The target was a putative bacterial pterin-4-alpha-carbinolamine dehydratase: MATLTQEKCSACNKQSQPANAEEIAELKPQIPEWNLIEVEGEPRLQRTYAFKNFKEALAFTNQIGHLAEAEGHHPALLTEWGKVTVTWWTHTISALHRNDFIMAAKTDEIASSAN

The starting antibody Fv, numbered sequentially along each chain, was: VH: EVQLVESGGGLVQPGGSLRLSCAASGFTFRYAWMNWVRQAPGKGLEWVGEIDNEAADSTTHYAESVKGRFTISRDDSKNSLYLQMNSLKTEDTAVYYCARSQRIVPLDPNYKLKPAPWGQGTTVTVSS VL: DIVMTQTPLSLSVTPGQPASISCKSSQSLVTGNGYNILNWVLQKPGQSPQRLIYEASNRYSGVPDRFSGSGSGTDFTLKISRVEAEDVGVYYCMQNLEYLTFGQGTKLEIK

A model of the two together, with the target as the first chain:
């Protein structure tokens, strides 16, 4: 937990190496509530957070947006009444990168700090 | 570890003013919704007010008993929450606590939330 | 405003015996998503409040399993299956659907 949340995202380009199976096995337990999913054959990290109304879901969405801008790594955000679904992946390599695990952990930190 | 430390309490005359502070550590303060809660001597807990987090524009909300007299503010750069109390009445005599409130509804039934602590409180006495 | 009403306001219990505290709200505490935003808090003598139960029935980490919460909508119950000396204090139900509102408190004492 603390290790990933303290890391900064690194620059990533088309030559960057995806997180391999061993790396994922090491990192995934640090973000246990995130699901590894596939969308159109591409792996992604996804988690849904529930809230008591839309106003609080939107506030959470905006905090993740600010985090994404500060780190230069951006998610898909789906905000609905009472929930936000956050999806991390690295578009330039069409795969997961360590950055995605860093951002998932920081997203959890926003949630835990609000709680 | 999460800590909340209230300060600024003291003895003040009716009609006077006092400013309370709450220093936060162990979490990212600007993400939290913060509350003031008070407890008069020998009485139960009473909500005083709430301030929304930075992303919700730090909007404030108050109990009717203090509306117009108390002002909640925050300084996210200093991880600090404040309560400005004006036109104090003897009924405002209490221990004042700051506290976070839960916003995320856990979806995993096997996951147990770690309890966020309350501070130790700061005592305000309004007396002639 | 949501009003929280606790009964009884005082309990005196023989060690090892069960205790039950009722909390009723003036409005349903169920979100549009079906969650009951009702908490239980304990204040031991001379201490700050401490969290016991969230979402009506879920124990916070570190809370003994002799504490259980139940109920939905407007009617909620906290049960202690076998009261211990360390359970002495004042128990509050607290709603967080619309800001925070507390019940009057239930003082638990050991006979």
């Amino acid at each position: 937990m603390a290790t990933l949340t303290q890391e900064k995202c690194s620059a990533c380009n088309k030559q960057s190496q995806p997180a391999n199976a061993e790396e994922i096995a090491e990192l995934k337990p640090q973000i246990p509530e995130w699901n590894l999913i596939e969308v159109e054959g591409e792996p992604r990290l996804q988690r849904t957070y529930a809230f008591k109304n839309f106003k609080e879901a939107l506030a959470f969405t905006n905090q993740i947006g600010h985090l994404a801008e500060a780190e230069g790594h951006h998610p898909a955000l789906l905000t609905e009444w009472g929930k936000v679904t956050v999806t991390w992946w690295t578009h330039t390599i069409s795969a997961l990168h360590r950055n995605d695990f860093i951002m998932a952990a920081k997203t959890d930190e926003i949630a835990s700090s609000a709680n | 570890e999460v800590q909340l430390v209230e300060s600024g309490g003291g003895l003040v005359q009716p009609g006077g003013s006092l400013r309370l502070s709450c220093a936060a550590s162990g979490f990212t303060f600007r993400y939290a919704w913060m509350n003031w809660v008070r407890q008069a001597p020998g009485k139960g807990l009473e909500w005083v007010g709430e301030i929304d987090n930075e992303a919700a524009d730090s909007t404030t909300h108050y109990a009717e008993s203090v509306k117009g007299r108390f002002t909640i503010s925050r300084d996210d750069s200093k991880n600090s929450l404040y309560l400005q109390m004006n036109s104090l009445k003897t009924e405002d005599t209490a221990v004042y606590y700051c506290a976070r409130s839960q916003r995320i509804v856990p979806l995993d039934p096997n996951y147990k939330l770690k309890p966020a602590p309350w501070g130790q409180g700061t005592t305000v006495t309004v007396s002639s | 405003d949501i009003v929280m009403t606790q009964t009884p306001l005082s309990l005196s219990v023989t060690p090892g015996q069960p205790a039950s505290i009722s909390c009723k709200s003036s409005q349903s505490l169920v979100t549009g998503n079906g969650y009951n935003i009702l908490n239980w808090v304990l204040q031991k003598p001379g201490q700050s409040p401490q969290r016991l139960i969230y979402e009506a029935s879920n124990r916070y980490s570190g809370v003994p399993d002799r504490f259980s919460g139940s109920g939905s909508g407007t009617d909620f119950t906290l049960k202690i299956s076998r009261v211990e000396a360390e359970d002495v204090g004042v128990y509050y139900c607290m709603q967080n659907l619309e800001y925070l509102t507390f019940g009057q408190g239930t003082k638990l004492e050991i006979k």

All structures and binding outcomes here came from computed models of the complex, and none was measured.

The first design paired heavy S101N with light L97E, and its predicted affinity was far lower than the start's. Heavy Ser101 had only grazed target Ala114 and Asn115, while the backbone of light Leu97 had hydrogen-bonded to target Lys52. The variant could not be placed reliably, and those contacts did not explain why.

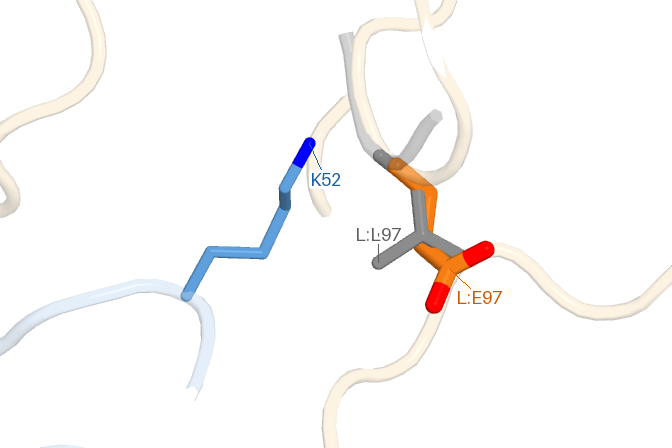
Light L97E beside target Lys52, with the old side chain gray, the new one orange and the target blue. Only one of the repeated predictions is pictured each time, with dashes for its possible hydrogen bonds; some don't hold up in repeat predictions, and the text doesn't count them.

The modelled effect of heavy Y31T with heavy I104D on binding was strongly negative. Heavy Tyr31 had rested against target Gln63, Ile110 and Ser113, and heavy Ile104 against target Tyr49, Phe51, Ala111 and Asn115. No dependable complex emerged. Losing the ring or putting a charge among largely nonpolar neighbours could each have been responsible.

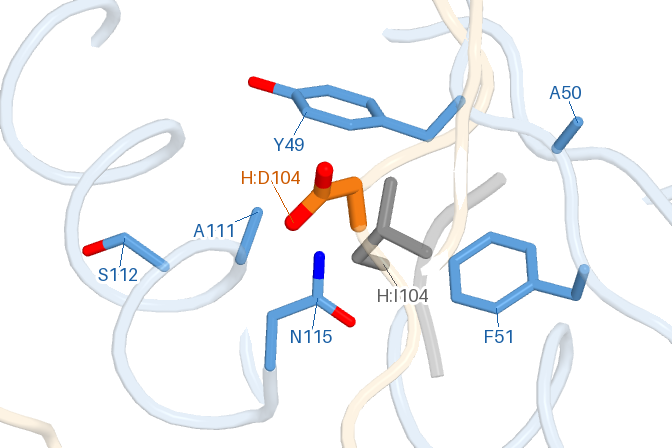
Heavy I104D, laid onto the earlier pose, near target Tyr49, Phe51 and Ala111.

Heavy F27P, alone, was predicted to reduce binding sharply. Heavy Phe27 had leaned on target Ser113, and with proline the docking became uncertain. Proline removed the aromatic surface and may also have distorted the first heavy-chain loop.

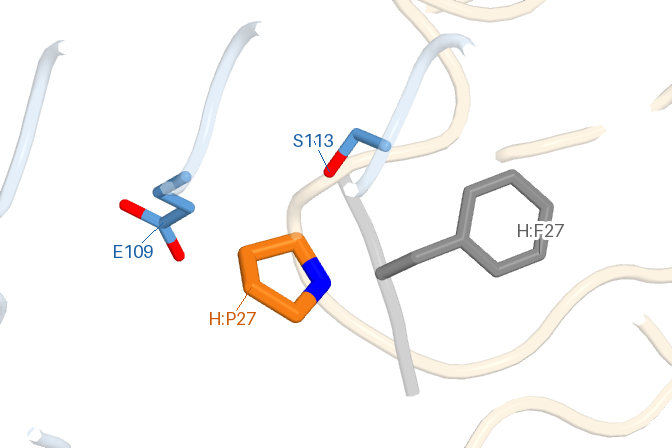
Heavy F27P, laid onto the earlier pose, near target Glu109 and Ser113.

Heavy I104S with light L97E was computed to be very unfavorable for binding. No trustworthy arrangement was found. Serine offered little to replace isoleucine's packing against the target's aromatic rings, but the light replacement had already appeared in another steep decline, so the blame could not be assigned.

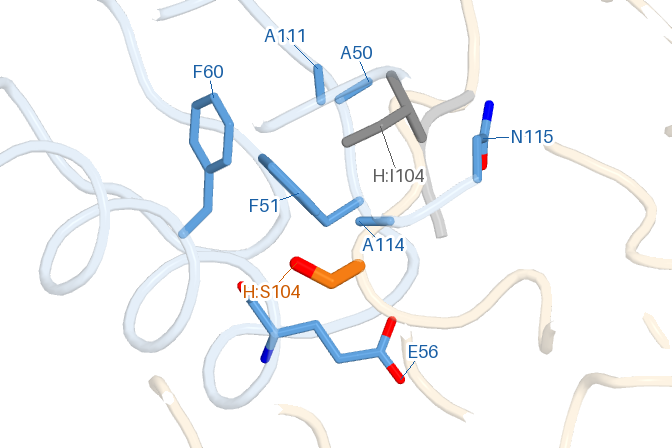
Heavy I104S, laid onto the earlier pose, near target Phe51, Ala111 and Asn115.

For heavy D108L with light N96T, binding was expected to deteriorate greatly. Heavy Asp108 had sat near the similarly charged target Glu33, and the backbone of light Asn96 had hydrogen-bonded to target Lys52. Removing a repulsion would ordinarily help, and without a reliable structure the result went unexplained.

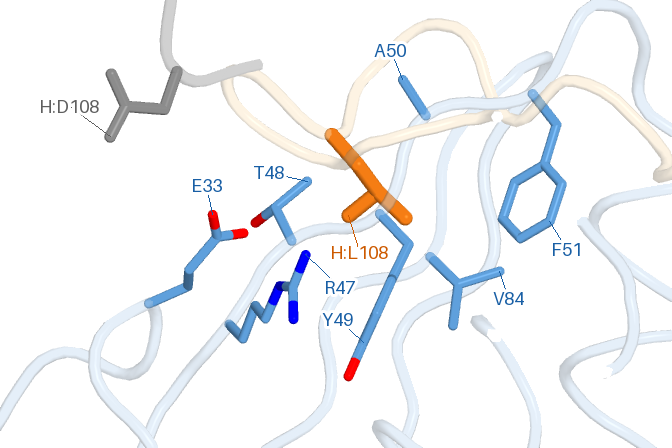
Heavy D108L, laid onto the earlier pose, near target Glu33, Arg47 and Thr48.

With heavy Y31W and heavy R103I, predicted affinity was far below that of the current lead, still the starting design. Heavy Arg103 had formed a salt bridge with target Glu56, which isoleucine could not supply, and tryptophan may have crowded the helical surface under heavy Tyr31. The model was too uncertain to distinguish these possibilities.

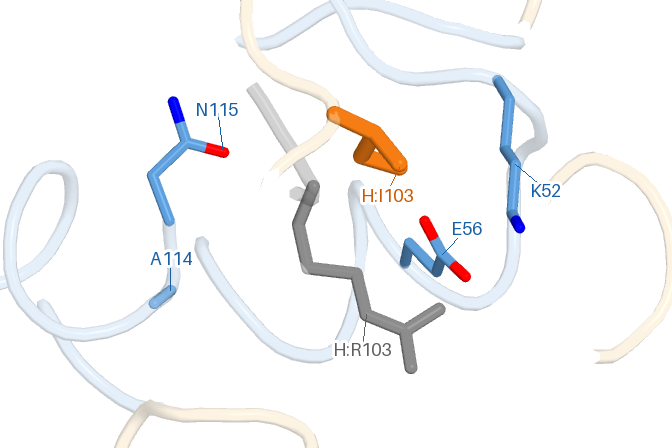
Heavy R103I, laid onto the earlier pose, near target Lys52 and Glu56.

The computed effect of heavy Y31F on binding was strongly negative. Only a hydroxyl was removed, yet the antibody no longer docked convincingly. That suggested the hydroxyl mattered, although tyrosine's packing against target Gln63, Ile110 and Ser113 did not reveal how.

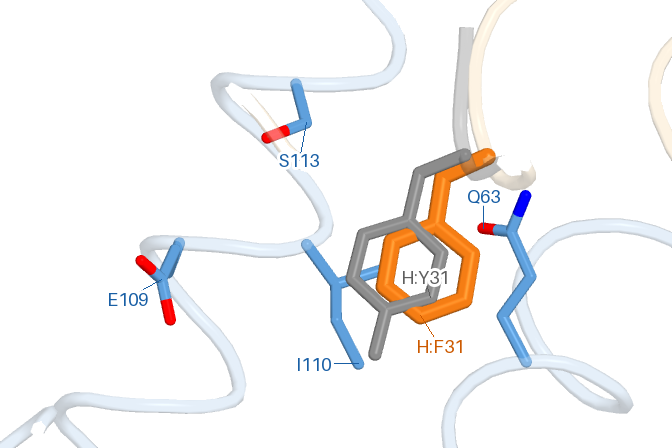
Heavy Y31F with target Gln63, Glu109, Ile110 and Ser113.

Heavy R100S with heavy A116P was predicted to reduce binding severely. Heavy Arg100 had hydrogen-bonded to the backbone of target Ser112 and Ser113, near a helix end, whereas heavy Ala116 had merely brushed target Asn115. The new complex was unresolved. Serine was probably too short to reach, and proline may have bent the loop.

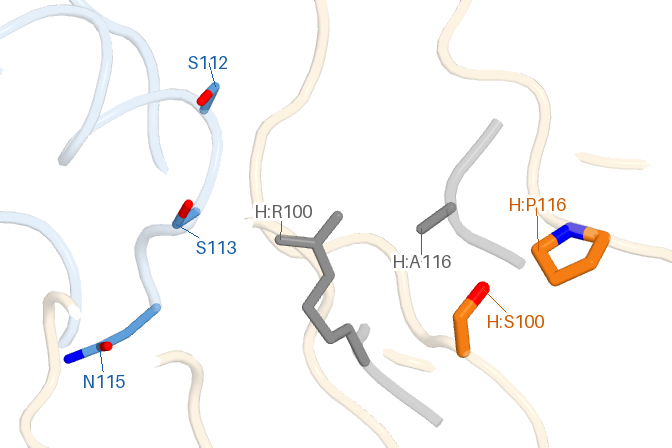
Heavy R100S and A116P with target Ser112, Ser113 and Asn115.

Heavy T28S with heavy R100L was modelled as highly unfavorable for binding. Again no credible placement appeared. Heavy Thr28 had bonded to target Ser113 through its backbone, as serine could in principle, so suspicion fell on leucine, which lacked arginine's side-chain hydrogen-bond donors.

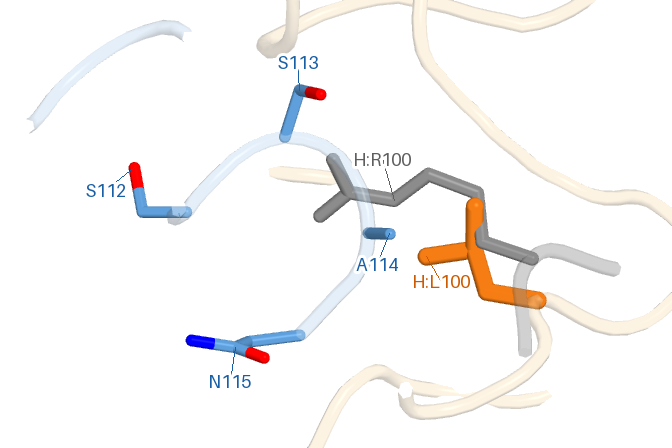
Heavy R100L with target Ser112, Ser113, Ala114 and Asn115.

For heavy A55G, binding was expected to improve. In the second heavy-chain loop, alanine had nestled against target Ala59 and Gln63, while glycine instead made a backbone hydrogen bond to target Asn62. Shedding the methyl group plausibly let the backbone approach this helix. This design became the current lead.

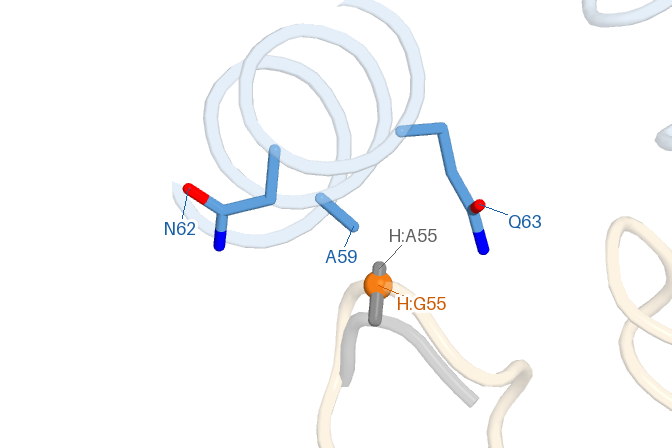
Heavy A55G with target Ala59, Asn62 and Gln63.

Adding heavy R100Y and light Y35M gave lower predicted affinity than the current lead. Heavy Tyr100 lost arginine's hydrogen bond to target Ser113 and its packing on target Asn115, and light Met35 only skimmed target Ala50, where tyrosine had packed. Heavy Thr28 also lost its bonds to target Glu109 and Ser113. New hydrogen bonds elsewhere, to target Gln63 and Lys55, apparently did not compensate, and neither replacement was kept.

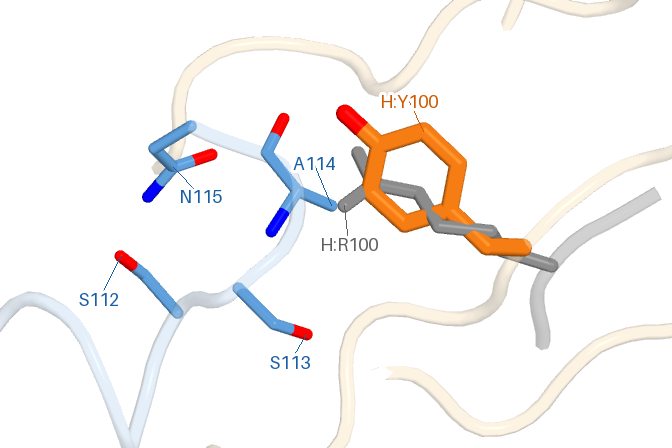
Heavy R100Y with target Ser113, Ala114 and Asn115.

The predicted effect of heavy I104F with heavy V105L on binding was strongly positive. In the third heavy-chain loop, Phe104 lay against target Tyr49 and Ala111, giving up packing on target Phe51 and Asn115. Heavy Leu105 covered target Ala50 and Phe51, as valine had, and also reached target Lys52. Both kept their backbone hydrogen bonds, and heavy Glu54 gained a bond to target Gln63. The larger side chains may have fitted this nonpolar patch better, though neither was tested alone. Both joined the current lead.

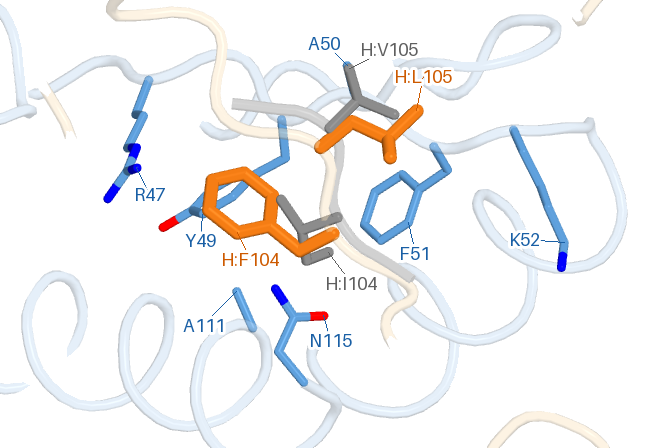
Heavy I104F and V105L with target Tyr49, Ala50, Phe51, Lys52 and Ala111.

Heavy R103K with heavy Y111N was computed to improve binding. Heavy Lys103 kept the salt bridge to target Glu56, packed against it and added a backbone hydrogen bond to target Ala114, though it remained near the positive target Lys52. Heavy Asn111 hydrogen-bonded to target Glu33, where tyrosine had simply packed, and heavy Asp108 no longer sat close to that acid. Better polar pairing at either site could have explained the gain, and both replacements were carried forward.

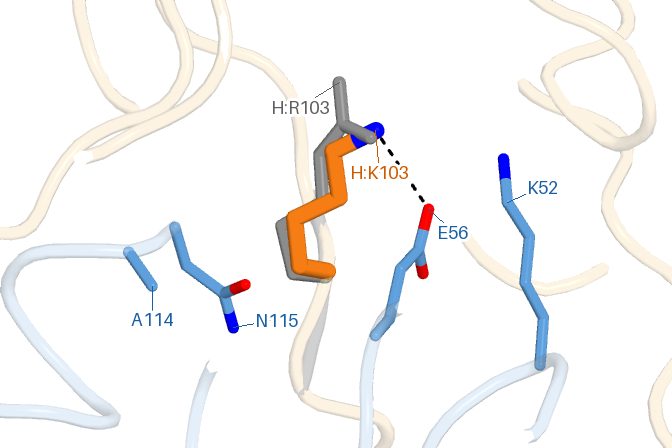
Heavy R103K with target Lys52, Glu56, Ala114 and Asn115.

Heavy F104T with heavy L105I was predicted to be roughly neutral for binding. Heavy Thr104 left target Tyr49 but packed against target Phe51, Ala111 and Asn115, adding a hydrogen bond to that asparagine. Heavy Ile105 preserved leucine's contacts. An aromatic ring therefore seemed dispensable in this pairing, but the current lead stayed.

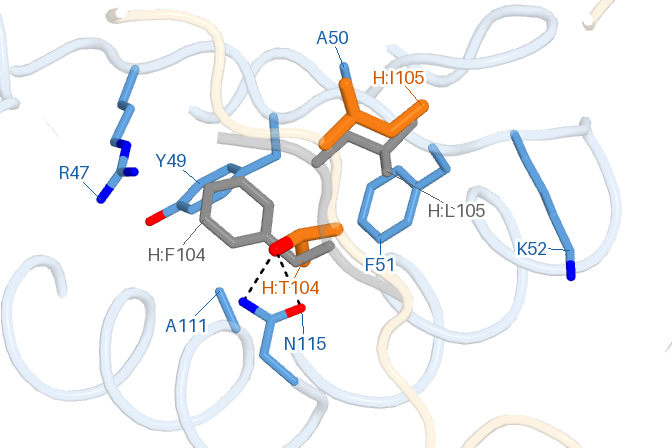
Heavy F104T and L105I with target Tyr49, Phe51, Ala111 and Asn115.

For heavy Y31Q with heavy A56K, modelled binding deteriorated sharply. Heavy Tyr31 had spanned target Gln63, Glu109, Ile110 and Ser113, while heavy Ala56 had scarcely met target Ala59. No reliable complex resulted, as with the other designs lacking that tyrosine, although the lysine may have contributed.

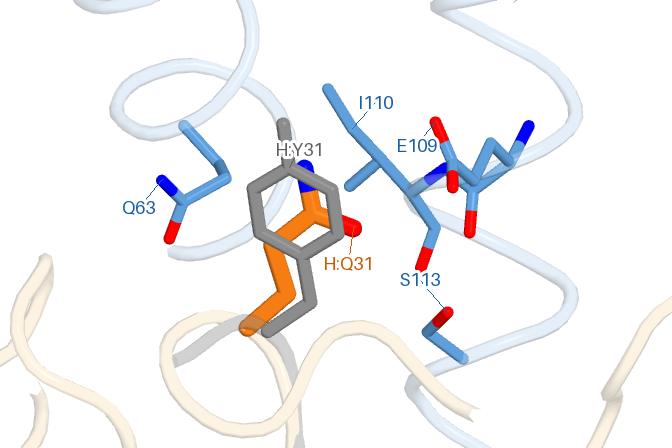
Heavy Y31Q, laid onto the earlier pose, near target Gln63, Glu109, Ile110 and Ser113.

With heavy F104G, predicted affinity was far lower than the current lead's. The ring's packing on target Tyr49 and Ala111 vanished, the antibody shifted, and the glycine backbone bonded to target Glu56 instead of Asn115. Heavy Thr28 also lost its hydrogen bonds. A side chain at heavy 104 appeared to hold the antibody in register.

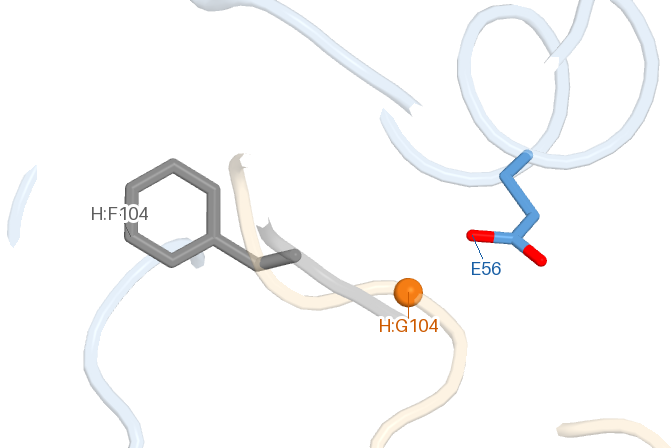
Heavy F104G near target Glu56, with the old binder laid onto the new pose.

The best design carried heavy A55G, R103K, I104F, V105L and Y111N, with the light chain unchanged. Its interface was modelled confidently, and it was predicted to bind far better than the start: VH: EVQLVESGGGLVQPGGSLRLSCAASGFTFRYAWMNWVRQAPGKGLEWVGEIDNEGADSTTHYAESVKGRFTISRDDSKNSLYLQMNSLKTEDTAVYYCARSQKFLPLDPNNKLKPAPWGQGTTVTVSS VL: DIVMTQTPLSLSVTPGQPASISCKSSQSLVTGNGYNILNWVLQKPGQSPQRLIYEASNRYSGVPDRFSGSGSGTDFTLKISRVEAEDVGVYYCMQNLEYLTFGQGTKLEIK

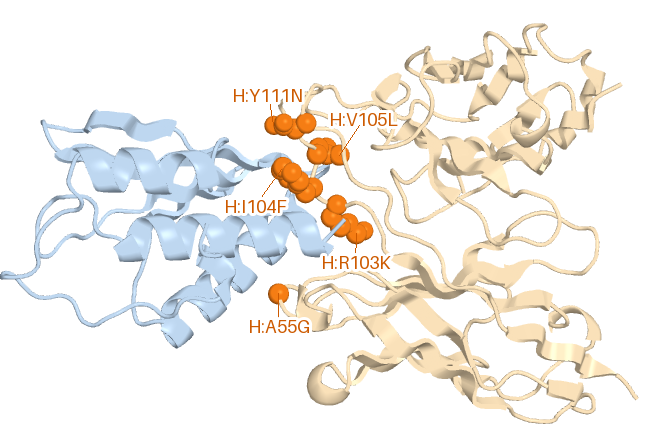
The whole final complex, with the target pale blue, the binder pale orange and the side chains that differ from the start as orange spheres.

The predictions favored a third heavy-chain loop that bridged the target's Tyr49 strand and its C-terminus. That meant phenylalanine and leucine at heavy 104 and 105, or about equally threonine and isoleucine, with their backbone hydrogen bonds intact. Around this core they favored lysine at heavy 103 facing target Glu56, together with asparagine at heavy 111 facing target Glu33. They also favored arginine at heavy 100 against the helix end, tyrosine at heavy 31 across the helices, and glycine at heavy 55 beside target Asn62.

The clearest things to avoid were glycine at heavy 104, proline at heavy 27 and even phenylalanine at heavy 31. Designs that replaced heavy Arg100, put aspartate or serine at heavy 104, removed the charge at heavy 103 or altered the light-chain contacts were also predicted to bind worse, although each of those replacements was seen only alongside another.